# Side-chain recognition between a minibinder and a hexosyltransferase

The target is a hexosyltransferase from Gigasporaceae, possibly a single domain of the protein.

Target sequence: MYEKVKTRECLRKLYTHNNDALARYLGVKKSPVTIRFILGLPKDVYKDKLEEESKIHGDIVILNITENMNNGKTFEYFKWFAKHREDNYLLKLDDDSFLHLIHYYRDLQDLPRKRAYYGNAIFNKGSETNTFFGGAGYTLTRDLIMDITGSDWVSSDTVGTEDWLVGNWVCHVAREMKYFVHYVGFTSWVSIRQNPIHDFDENLDLHFLSETIMIHRIKEIEKLNAIMDMYSEYEEGLPIVRVIRNSTAKGLVTKR

Starting binder sequence: MRFFRFYDQPYLLSDEELEENLEYMEELLEEVEEYGDGEDAEDLIDFIRRYIERLKREREKRRR

In silico complex, binder last:
């Protein structure tokens, strides 16, 4: 939470660089992806320092709920998005995850703009499944967020494992509204060459940079710098694609 | 391969959407069965097989 100032500083550097690379790739002046750090209410001892950090950087959102992982923060975050943002997509991302913004943006171009839920598919064993996407990162279209935050049922079911709850909310609102949802999944099931998501491992061959969407469980700041350096070289080699048609997708990427 | 699509309520798909998704899922199943490794692959295979059966049942209902 607040104690992670150094992590936030490193992530700011990383995603400033990544947004610059995305803007260059698209041939535009400003990246269409906005990064925010979403926090609950800090302990009183940290309040002044957090306010100072927020004033300097302008990228912190403090929700009106005590900081937590599984006690309602996600629903409050979705409500904040519904009230304060007009983005087409909401992406939630863990603070130990890397997202390749160019690859993510290309995926957004191919995603439906309504009733879509995108991420790393997790399938429970047994006779019943709550289809959900892993908490390292997932994306919802704005209309799903609006339906979720407007559901009385969901507002009474906000405590529990974060990513499981989100999957449950999507399933419930789909049934309540009587529409289908585009579940758009990827998974770590195949050889390394086809995995769009993988854990960070120093022994991992990162030569498959063109296939990676997400690297998660990055526990050390030094590894974030190494990843940034590798992707910087790769990204300089990419052609400029020019945003000339239906590339108006806008997303909010959030770190916890 | 980047991602695959599936639906929580296949009966709401158009005929074209149903056939496209069925064909894609059958190709994905072959790939996961051949190259997949570990519990994640086994869980995905089980899901895809059940999902394909749902798609085929819906297709048969439409052919009546």
């Amino acid at each position: 939470m607040y104690e992670k100032v150094k992590t936030r500083e490193c992530l700011r550097k990383l995603y400033t660089h990544n947004n610059d690379a995305l803007a260059r790739y698209l041939g535009v002046k400003k990246s269409p992806v906005t990064i925010r750090f979403i926090l609950g209410l800090p302990k009183d001892v940290y309040k002044d320092k957090l306010e100072e950090e927020s004033k300097i950087h302008g990228d912190i959102v403090i929700l009106n709920i005590t900081e937590n992982m599984n006690n309602g923060k996600t629903f409050e975050y979705f409500k904040w998005f519904a009230k304060h943002r007009e983005d087409n997509y909401l992406l939630k991302l863990d603070d130990d995850s890397f997202l390749h913004l160019i690859h993510y943006y290309r995926d957004l171009q191919d995603l439906p703009r309504k009733r879509a839920y995108y991420g790393n598919a997790i399938f429970n064993k047994g006779s019943e499944t709550n289809t959900f996407f892993g908490g390292a990162g997932y994306t919802l279209t704005r209309d799903l967020i609006m339906d979720i935050t407007g559901s009385d049922w969901v507002s009474s079911d906000t405590v529990g494992t974060e990513d499981w709850l989100v999957g449950n909310w999507v399933c419930h609102v789909a049934r309540e509204m009587k529409y289908f949802v585009h579940y758009v999944g990827f998974t770590s099931w195949v050889s390394i060459r086809q995995n769009p998501i993988h854990d960070f491992d120093e022994n991992l061959d990162l030569h498959f940079l063109s296939e990676t969407i997400m690297i998660h469980r990055i526990k050390e700041i030094e590894k974030l710098n190494a990843i940034m350096d590798m992707y910087s070289e790769y990204e300089e080699g990419l052609p400029i694609v020019r945003v000339i048609r239906n590339s108006t997708a806008k997303g909010l990427v959030t770190k916890r | 391969m980047r991602f695959f699509r599936f639906y929580d309520q296949p009966y709401l798909l158009s005929d074209e959407e149903l056939e496209e998704n069925l064909e894609y899922m059958e190709e994905l199943l072959e790939e996961v069965e051949e190259y997949g490794d570990g519990e994640d692959a086994e869980d995905l295979i089980d899901f895809i097989r059940r999902y394909i059966e749902r798609l085929k049942r819906e297709r048969e209902k439409r052919r009546r």

All structures and changes in binding described here are computed predictions, not measurements.

(1) The first mutant has glutamine in place of the binder's Phe4 and methionine in place of Arg5, both in its strand. Phe4 rests against target Phe123 and pairs its backbone with Gly185, while Arg5 touches target Pro112 and Val184 and hydrogen-bonds to the Asp110 backbone. The predicted verdict is greatly reduced binding. No reliable pose emerges. Losing an aromatic ring, a hydrogen-bonding side chain or both may unseat the strand.

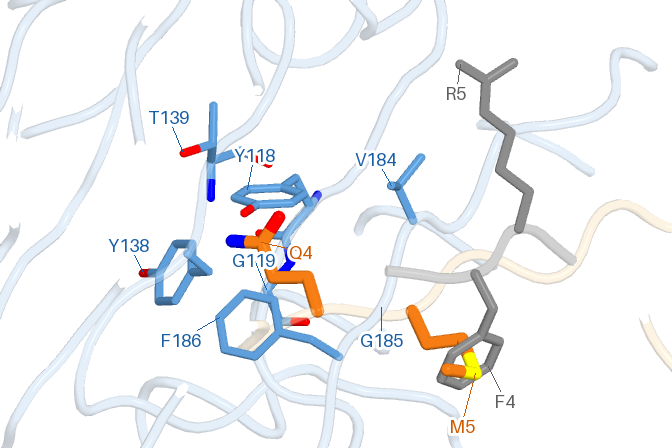
Gln4 and Met5 overlaid on the parent pose near target Val184, Gly185 and Phe186, with old side chains gray, new ones orange and target residues blue. Only one of the repeated predictions is pictured each time, with dashes for its possible hydrogen bonds; the text follows the consensus of the predictions, so the two can differ.

(2) Histidine goes in place of Phe4 and leucine in place of Phe6, which lies against target Phe123 and Thr131 and pairs its backbone with Tyr183. In this mutant, predicted recognition of the target is far poorer than in the parent sequence. The binder cannot be placed with confidence. Both replacements offer less nonpolar surface, which the strand probably needs to support its backbone pairing.

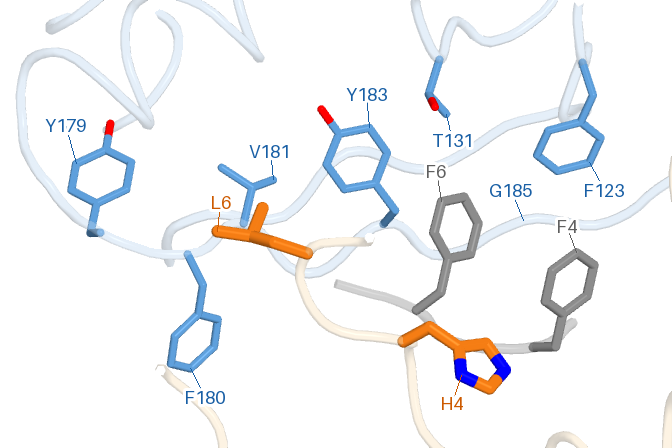
His4 and Leu6 overlaid on the parent pose near target Phe123, Thr131 and Tyr183.

(3) Methionine stands in place of Leu13, a loop residue touching target Phe180, and asparagine in place of Arg50, which has no lasting contact from the second helix. If these mutations were made, binding would probably be compromised. Met13 still meets Phe180, and Asn50 remains unengaged. Binder Arg2 gains a hydrogen bond to the target's Glu211 backbone, but Arg5 leaves target Pro112 and Asp8 loses its bond to the Val181 backbone, suggesting an indirect disturbance of the strand.

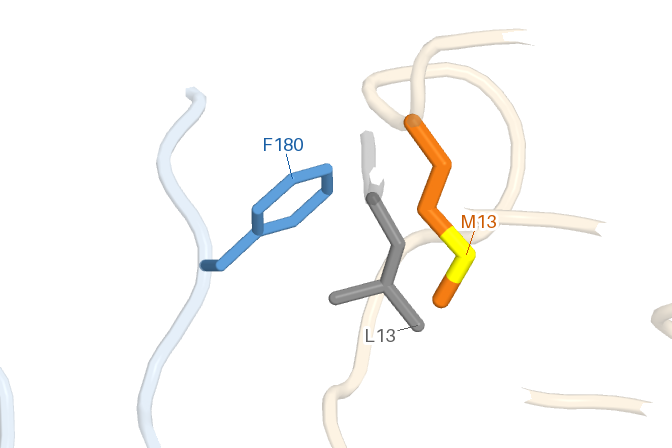
Methionine in place of Leu13, beside target Phe180.

(4) This mutant carries serine in place of Leu12, glutamine in place of Asp37 and glycine in place of Asp43. Leu12 leans on target Tyr179 and Phe180, Asp37 shares a backbone hydrogen bond with target Trp189, and Asp43 forms a salt bridge with target Lys125. The computed verdict is sharply reduced binding. No dependable complex is found. Lost packing, lost charge pairing and a helix loosened by glycine are all plausible causes.

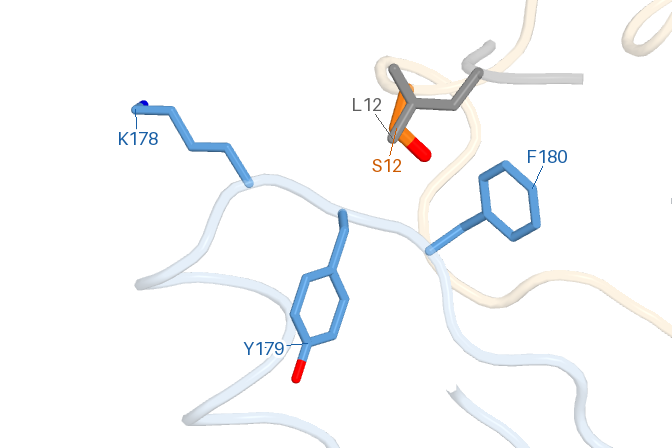
Serine in place of Leu12, near target Lys178, Tyr179 and Phe180.

(5) Tyrosine appears in place of Asp8, arginine in place of Glu31 and methionine in place of Tyr35. Asp8 touches target Tyr183 and bonds to the Val181 backbone. In the first helix, Glu31 lies against target Trp189, while Tyr35 only grazes Trp189 and Val190. Modelled recognition is much poorer than in the parent sequence. The pose is uncertain. A bulky ring may fit badly at position 8, though the helix mutations could also contribute.

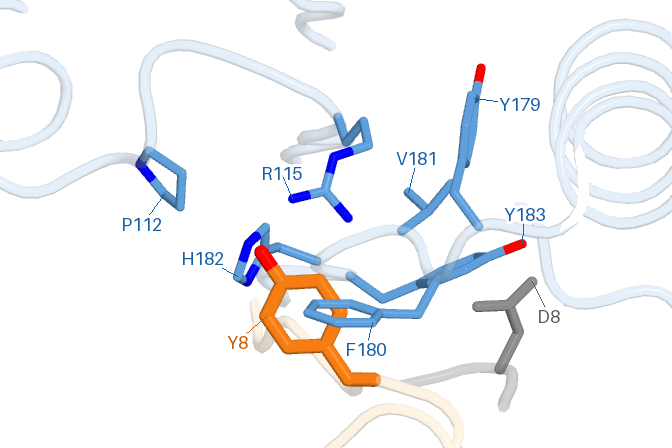
Tyr8 overlaid on the parent pose near target Val181, His182 and Tyr183.

(6) Valine is put in place of Asp8, the neighbor of target Val181 and Tyr183, and leucine in place of Glu17, which brushes target Phe180. With these mutations, binding would probably be severely compromised. Again there is no credible pose. Together with the previous mutant, this suggests that position 8 prefers a polar or acidic side chain, although neither mutant isolates it.

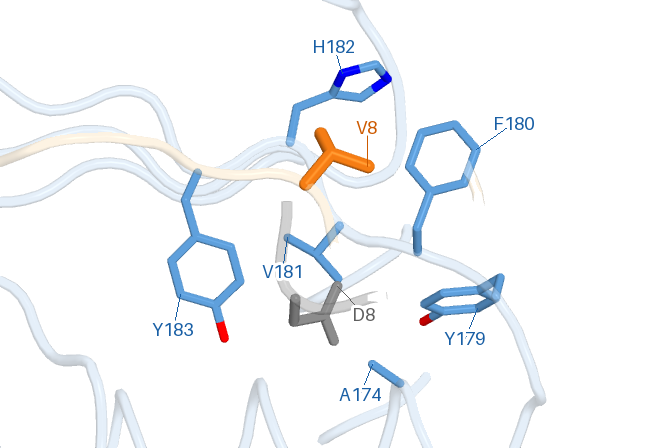
Val8 overlaid on the parent pose near target Val181, His182 and Tyr183.

(7) Alanine in place of Arg2, the salt-bridge partner of target Asp107, accompanies arginine in place of Glu31, which touches target Trp189. The predicted verdict is reduced binding. Ala2 merely skims target Thr187, and Arg31 finds no stable partner. Binder Arg54 now reaches target Glu128, but this apparently does not make up for the lost contacts.

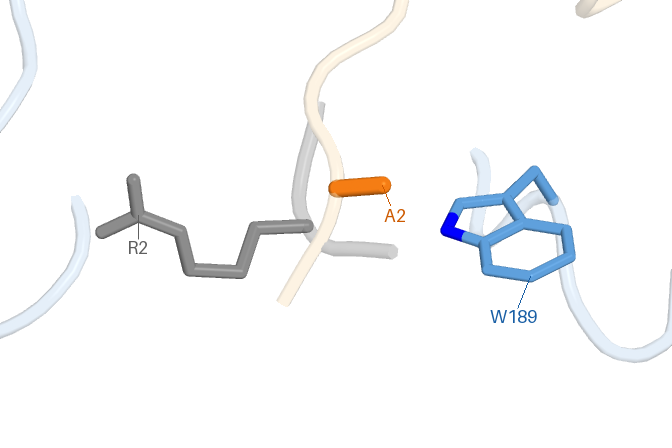
Alanine in place of Arg2, with the parent binder overlaid on the new pose and target Trp189 shown.

(8) Arginine goes in place of Phe3, a loop residue lying against target Asp107, Tyr118, Val184 and Phe186. Alanine goes in place of Asp40, which hardly reaches target Ser188. Predicted recognition is improved over the parent sequence. Arg3 forms a salt bridge with target Asp107 and touches Ile213, binder Phe4 gains target Ala121, and Ala40 stays marginal. The charge pairing may help, as may alanine's preference for helices. This mutant becomes the parent sequence.

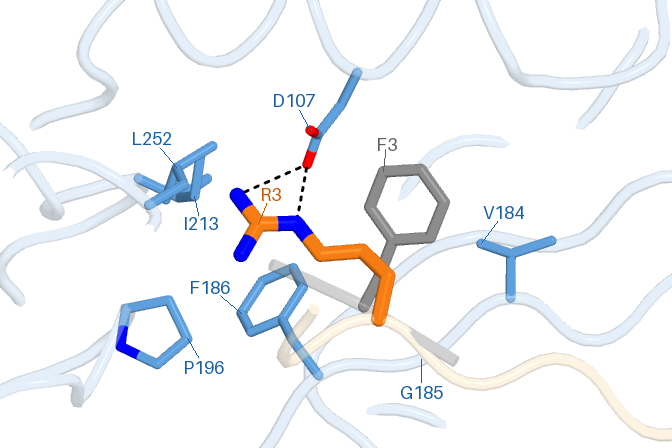
Arginine in place of Phe3, near target Asp107, Val184, Phe186 and Ile213.

(9) The mutations are glutamate in place of Asp8, tyrosine in place of Leu12 and phenylalanine in place of Leu44. Asp8 now bonds to target Thr129 and touches Tyr183, Leu12 meets target Tyr179 and Phe180, and Leu44, in the second helix, meets target Phe123 and Trp189. If these were made, binding would probably be improved. Glu8 keeps Tyr183 and pairs its backbone with Val181, Tyr12 lies along Lys178 and Tyr179, and Phe44 adds target Thr187. Binder Glu17 settles against Phe180, although Arg5 leaves target Pro112 and Gln9 loses hydrogen bonds to the target backbone. The larger rings plausibly cover this aromatic surface better. All three mutations are carried forward.

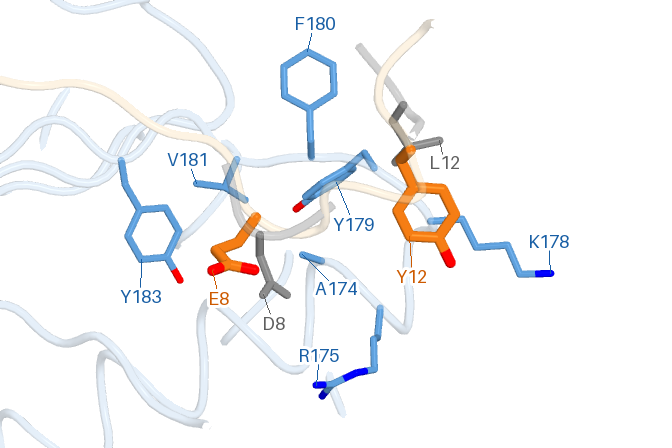
Glutamate in place of Asp8 and tyrosine in place of Leu12, near target Lys178, Tyr179, Val181 and Tyr183.

(10) Alanine stands in place of Asp37, which bonds through its backbone to target Trp189 and touches Val190. Histidine stands in place of Phe44, which contacts target Phe123, Thr187 and Trp189. The computed verdict is greatly reduced binding. No pose is trustworthy. Histidine may be too polar between the target's rings, and aspartate may be needed to shape the binder's loop.

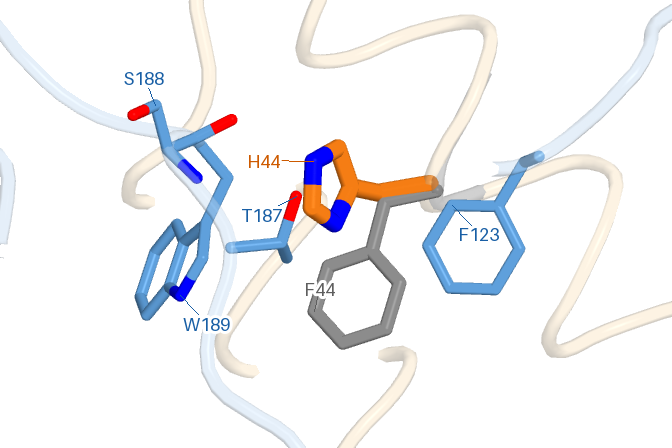
His44 overlaid on the parent pose near target Phe123, Thr187 and Trp189.

(11) This mutant has valine in place of Arg3, which pairs with target Asp107, and glutamate in place of Gln9, a loop residue touching target Arg175. Recognition is predicted to improve over the parent sequence. Val3 gives up the salt bridge and rests on target Val184, Glu9 forms a salt bridge with Arg175, and binder Tyr12 adds target Phe180. Placing an acid beside the arginine is a likely benefit, though valine may share the credit. Both mutations join the parent sequence.

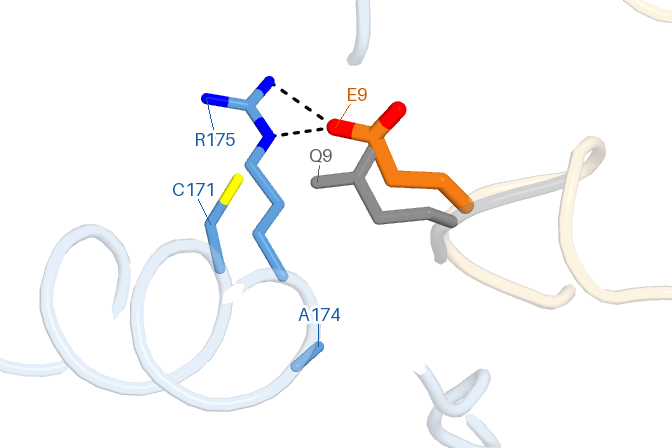
Glutamate in place of Gln9, near target Cys171, Ala174 and Arg175.

(12) Glycine is put in place of Val3, glutamine in place of Glu9 and glutamate in place of Ala40. Val3 touches target Val184, Glu9 pairs with target Arg175, and Ala40 grazes target Ser188 and Trp189. With these mutations, binding would probably be badly compromised. The binder's position is unresolved. Since earlier parents tolerate Gln9, the missing salt bridge seems an incomplete explanation, and flexibility at Gly3 or crowding by Glu40 may contribute.

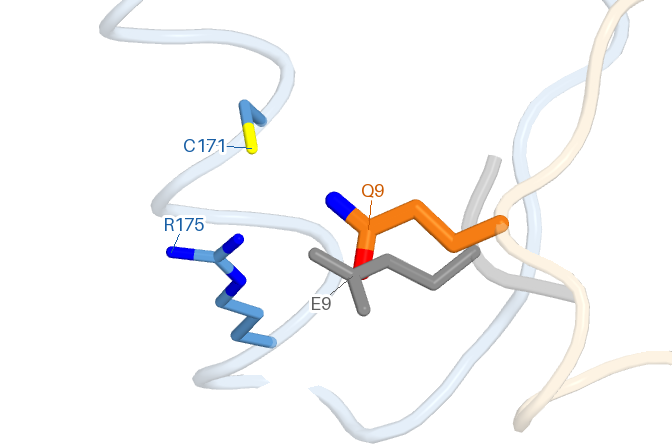
Gln9 overlaid on the parent pose near target Cys171 and Arg175.

(13) Lysine appears in place of Phe44, which lies against target Phe123, Thr187 and Trp189, and histidine in place of Arg54, which just reaches target Glu128. The predicted verdict is sharply reduced binding. No convincing complex results. Because Arg54 is peripheral, the likelier cause is a charge introduced at position 44, where leucine and phenylalanine are both accommodated.

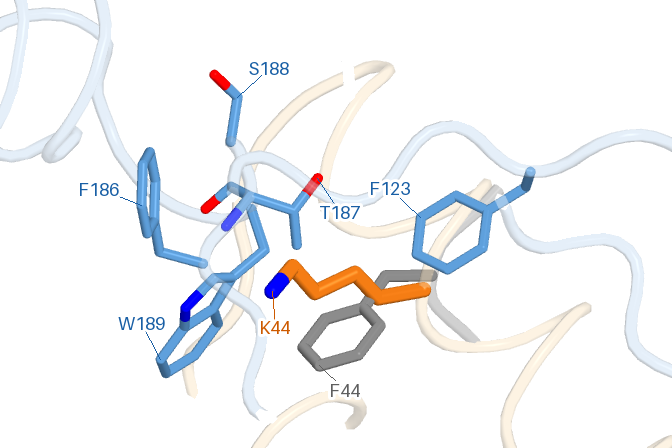
Lys44 overlaid on the parent pose near target Phe123, Thr187 and Trp189.

(14) Leucine goes in place of Phe6, methionine in place of Leu13 and aspartate in place of Glu31. Phe6 engages target Thr131 and Tyr183, Leu13 target Phe180, and Glu31 target Trp189. Computed recognition is far poorer than in the parent sequence. The pose cannot be established. Both mutants containing Leu6 end this way, pointing to a need for the ring, but Met13 and the shorter Asp31 remain suspects.

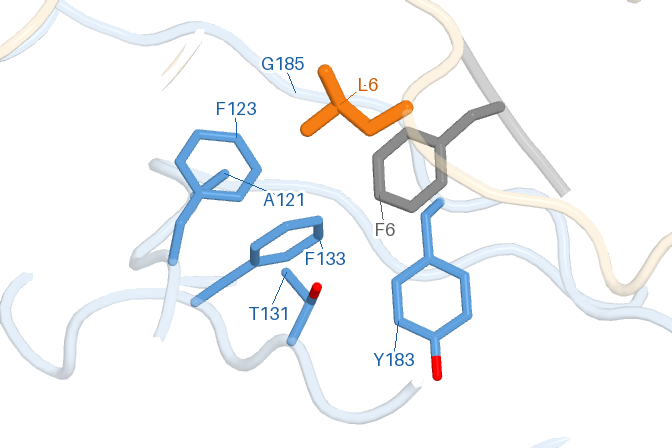
Leucine in place of Phe6, near target Phe123, Thr131 and Tyr183.

(15) This mutant carries tryptophan in place of Tyr12, valine in place of Asp37 and leucine in place of Ala40. Tyr12 spans target Lys178, Tyr179 and Phe180, Asp37 engages target Trp189 and Val190, and Ala40 skims target Ser188 and Trp189. If these mutations were made, binding would probably be severely compromised. Trp12 loses Phe180, but Val37 preserves the backbone bond and packing, and Leu40 presses against Ser188. These modest shifts do not explain so large a decline.

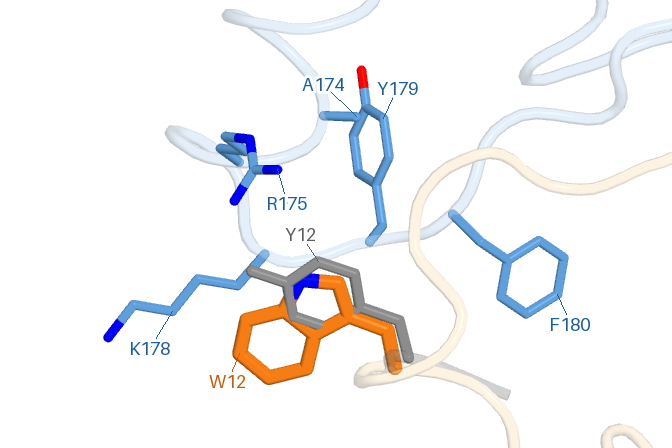
Tryptophan in place of Tyr12, near target Lys178, Tyr179 and Phe180.

The best design overall is mutant 11, which is predicted to bind far better than the starting binder and has a confidently modelled interface. It differs from the start at Val3, Glu8, Glu9, Tyr12, Ala40 and Phe44.

Final binder sequence: MRVFRFYEEPYYLSDEELEENLEYMEELLEEVEEYGDGEAAEDFIDFIRRYIERLKREREKRRR

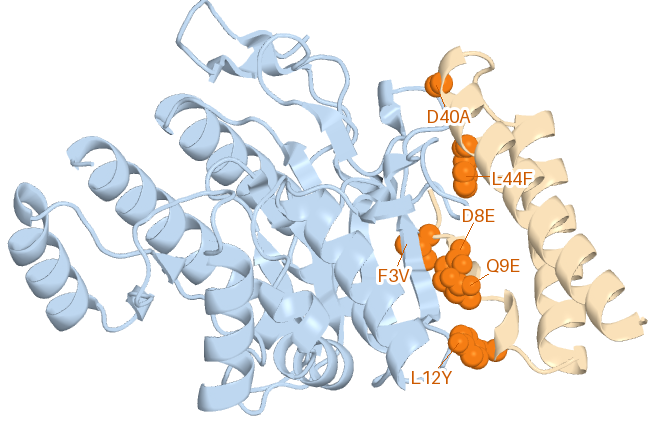
The final complex, with the target pale blue, the binder pale orange and side chains that differ from the start as orange spheres.

The predictions favor a binder strand whose residues 4, 6 and 8 pair through the backbone with target Gly185, Tyr183 and Val181, with phenylalanine at 4 and 6 and an acid at 8. Nearby, they favor a small nonpolar residue at 3 against target Val184, glutamate at 9 facing Arg175, and tyrosine at 12 and leucine at 13 over Phe180. Around target Phe123 and Trp189, they favor phenylalanine at binder position 44, supported by Glu31, Asp37 and a small residue at 40.

Because every mutant combines mutations, each preference is an inference. The predictions chiefly caution against removing the strand's phenylalanines, putting hydrophobic residues at 8, replacing Asp37, or introducing polar or charged side chains at 44.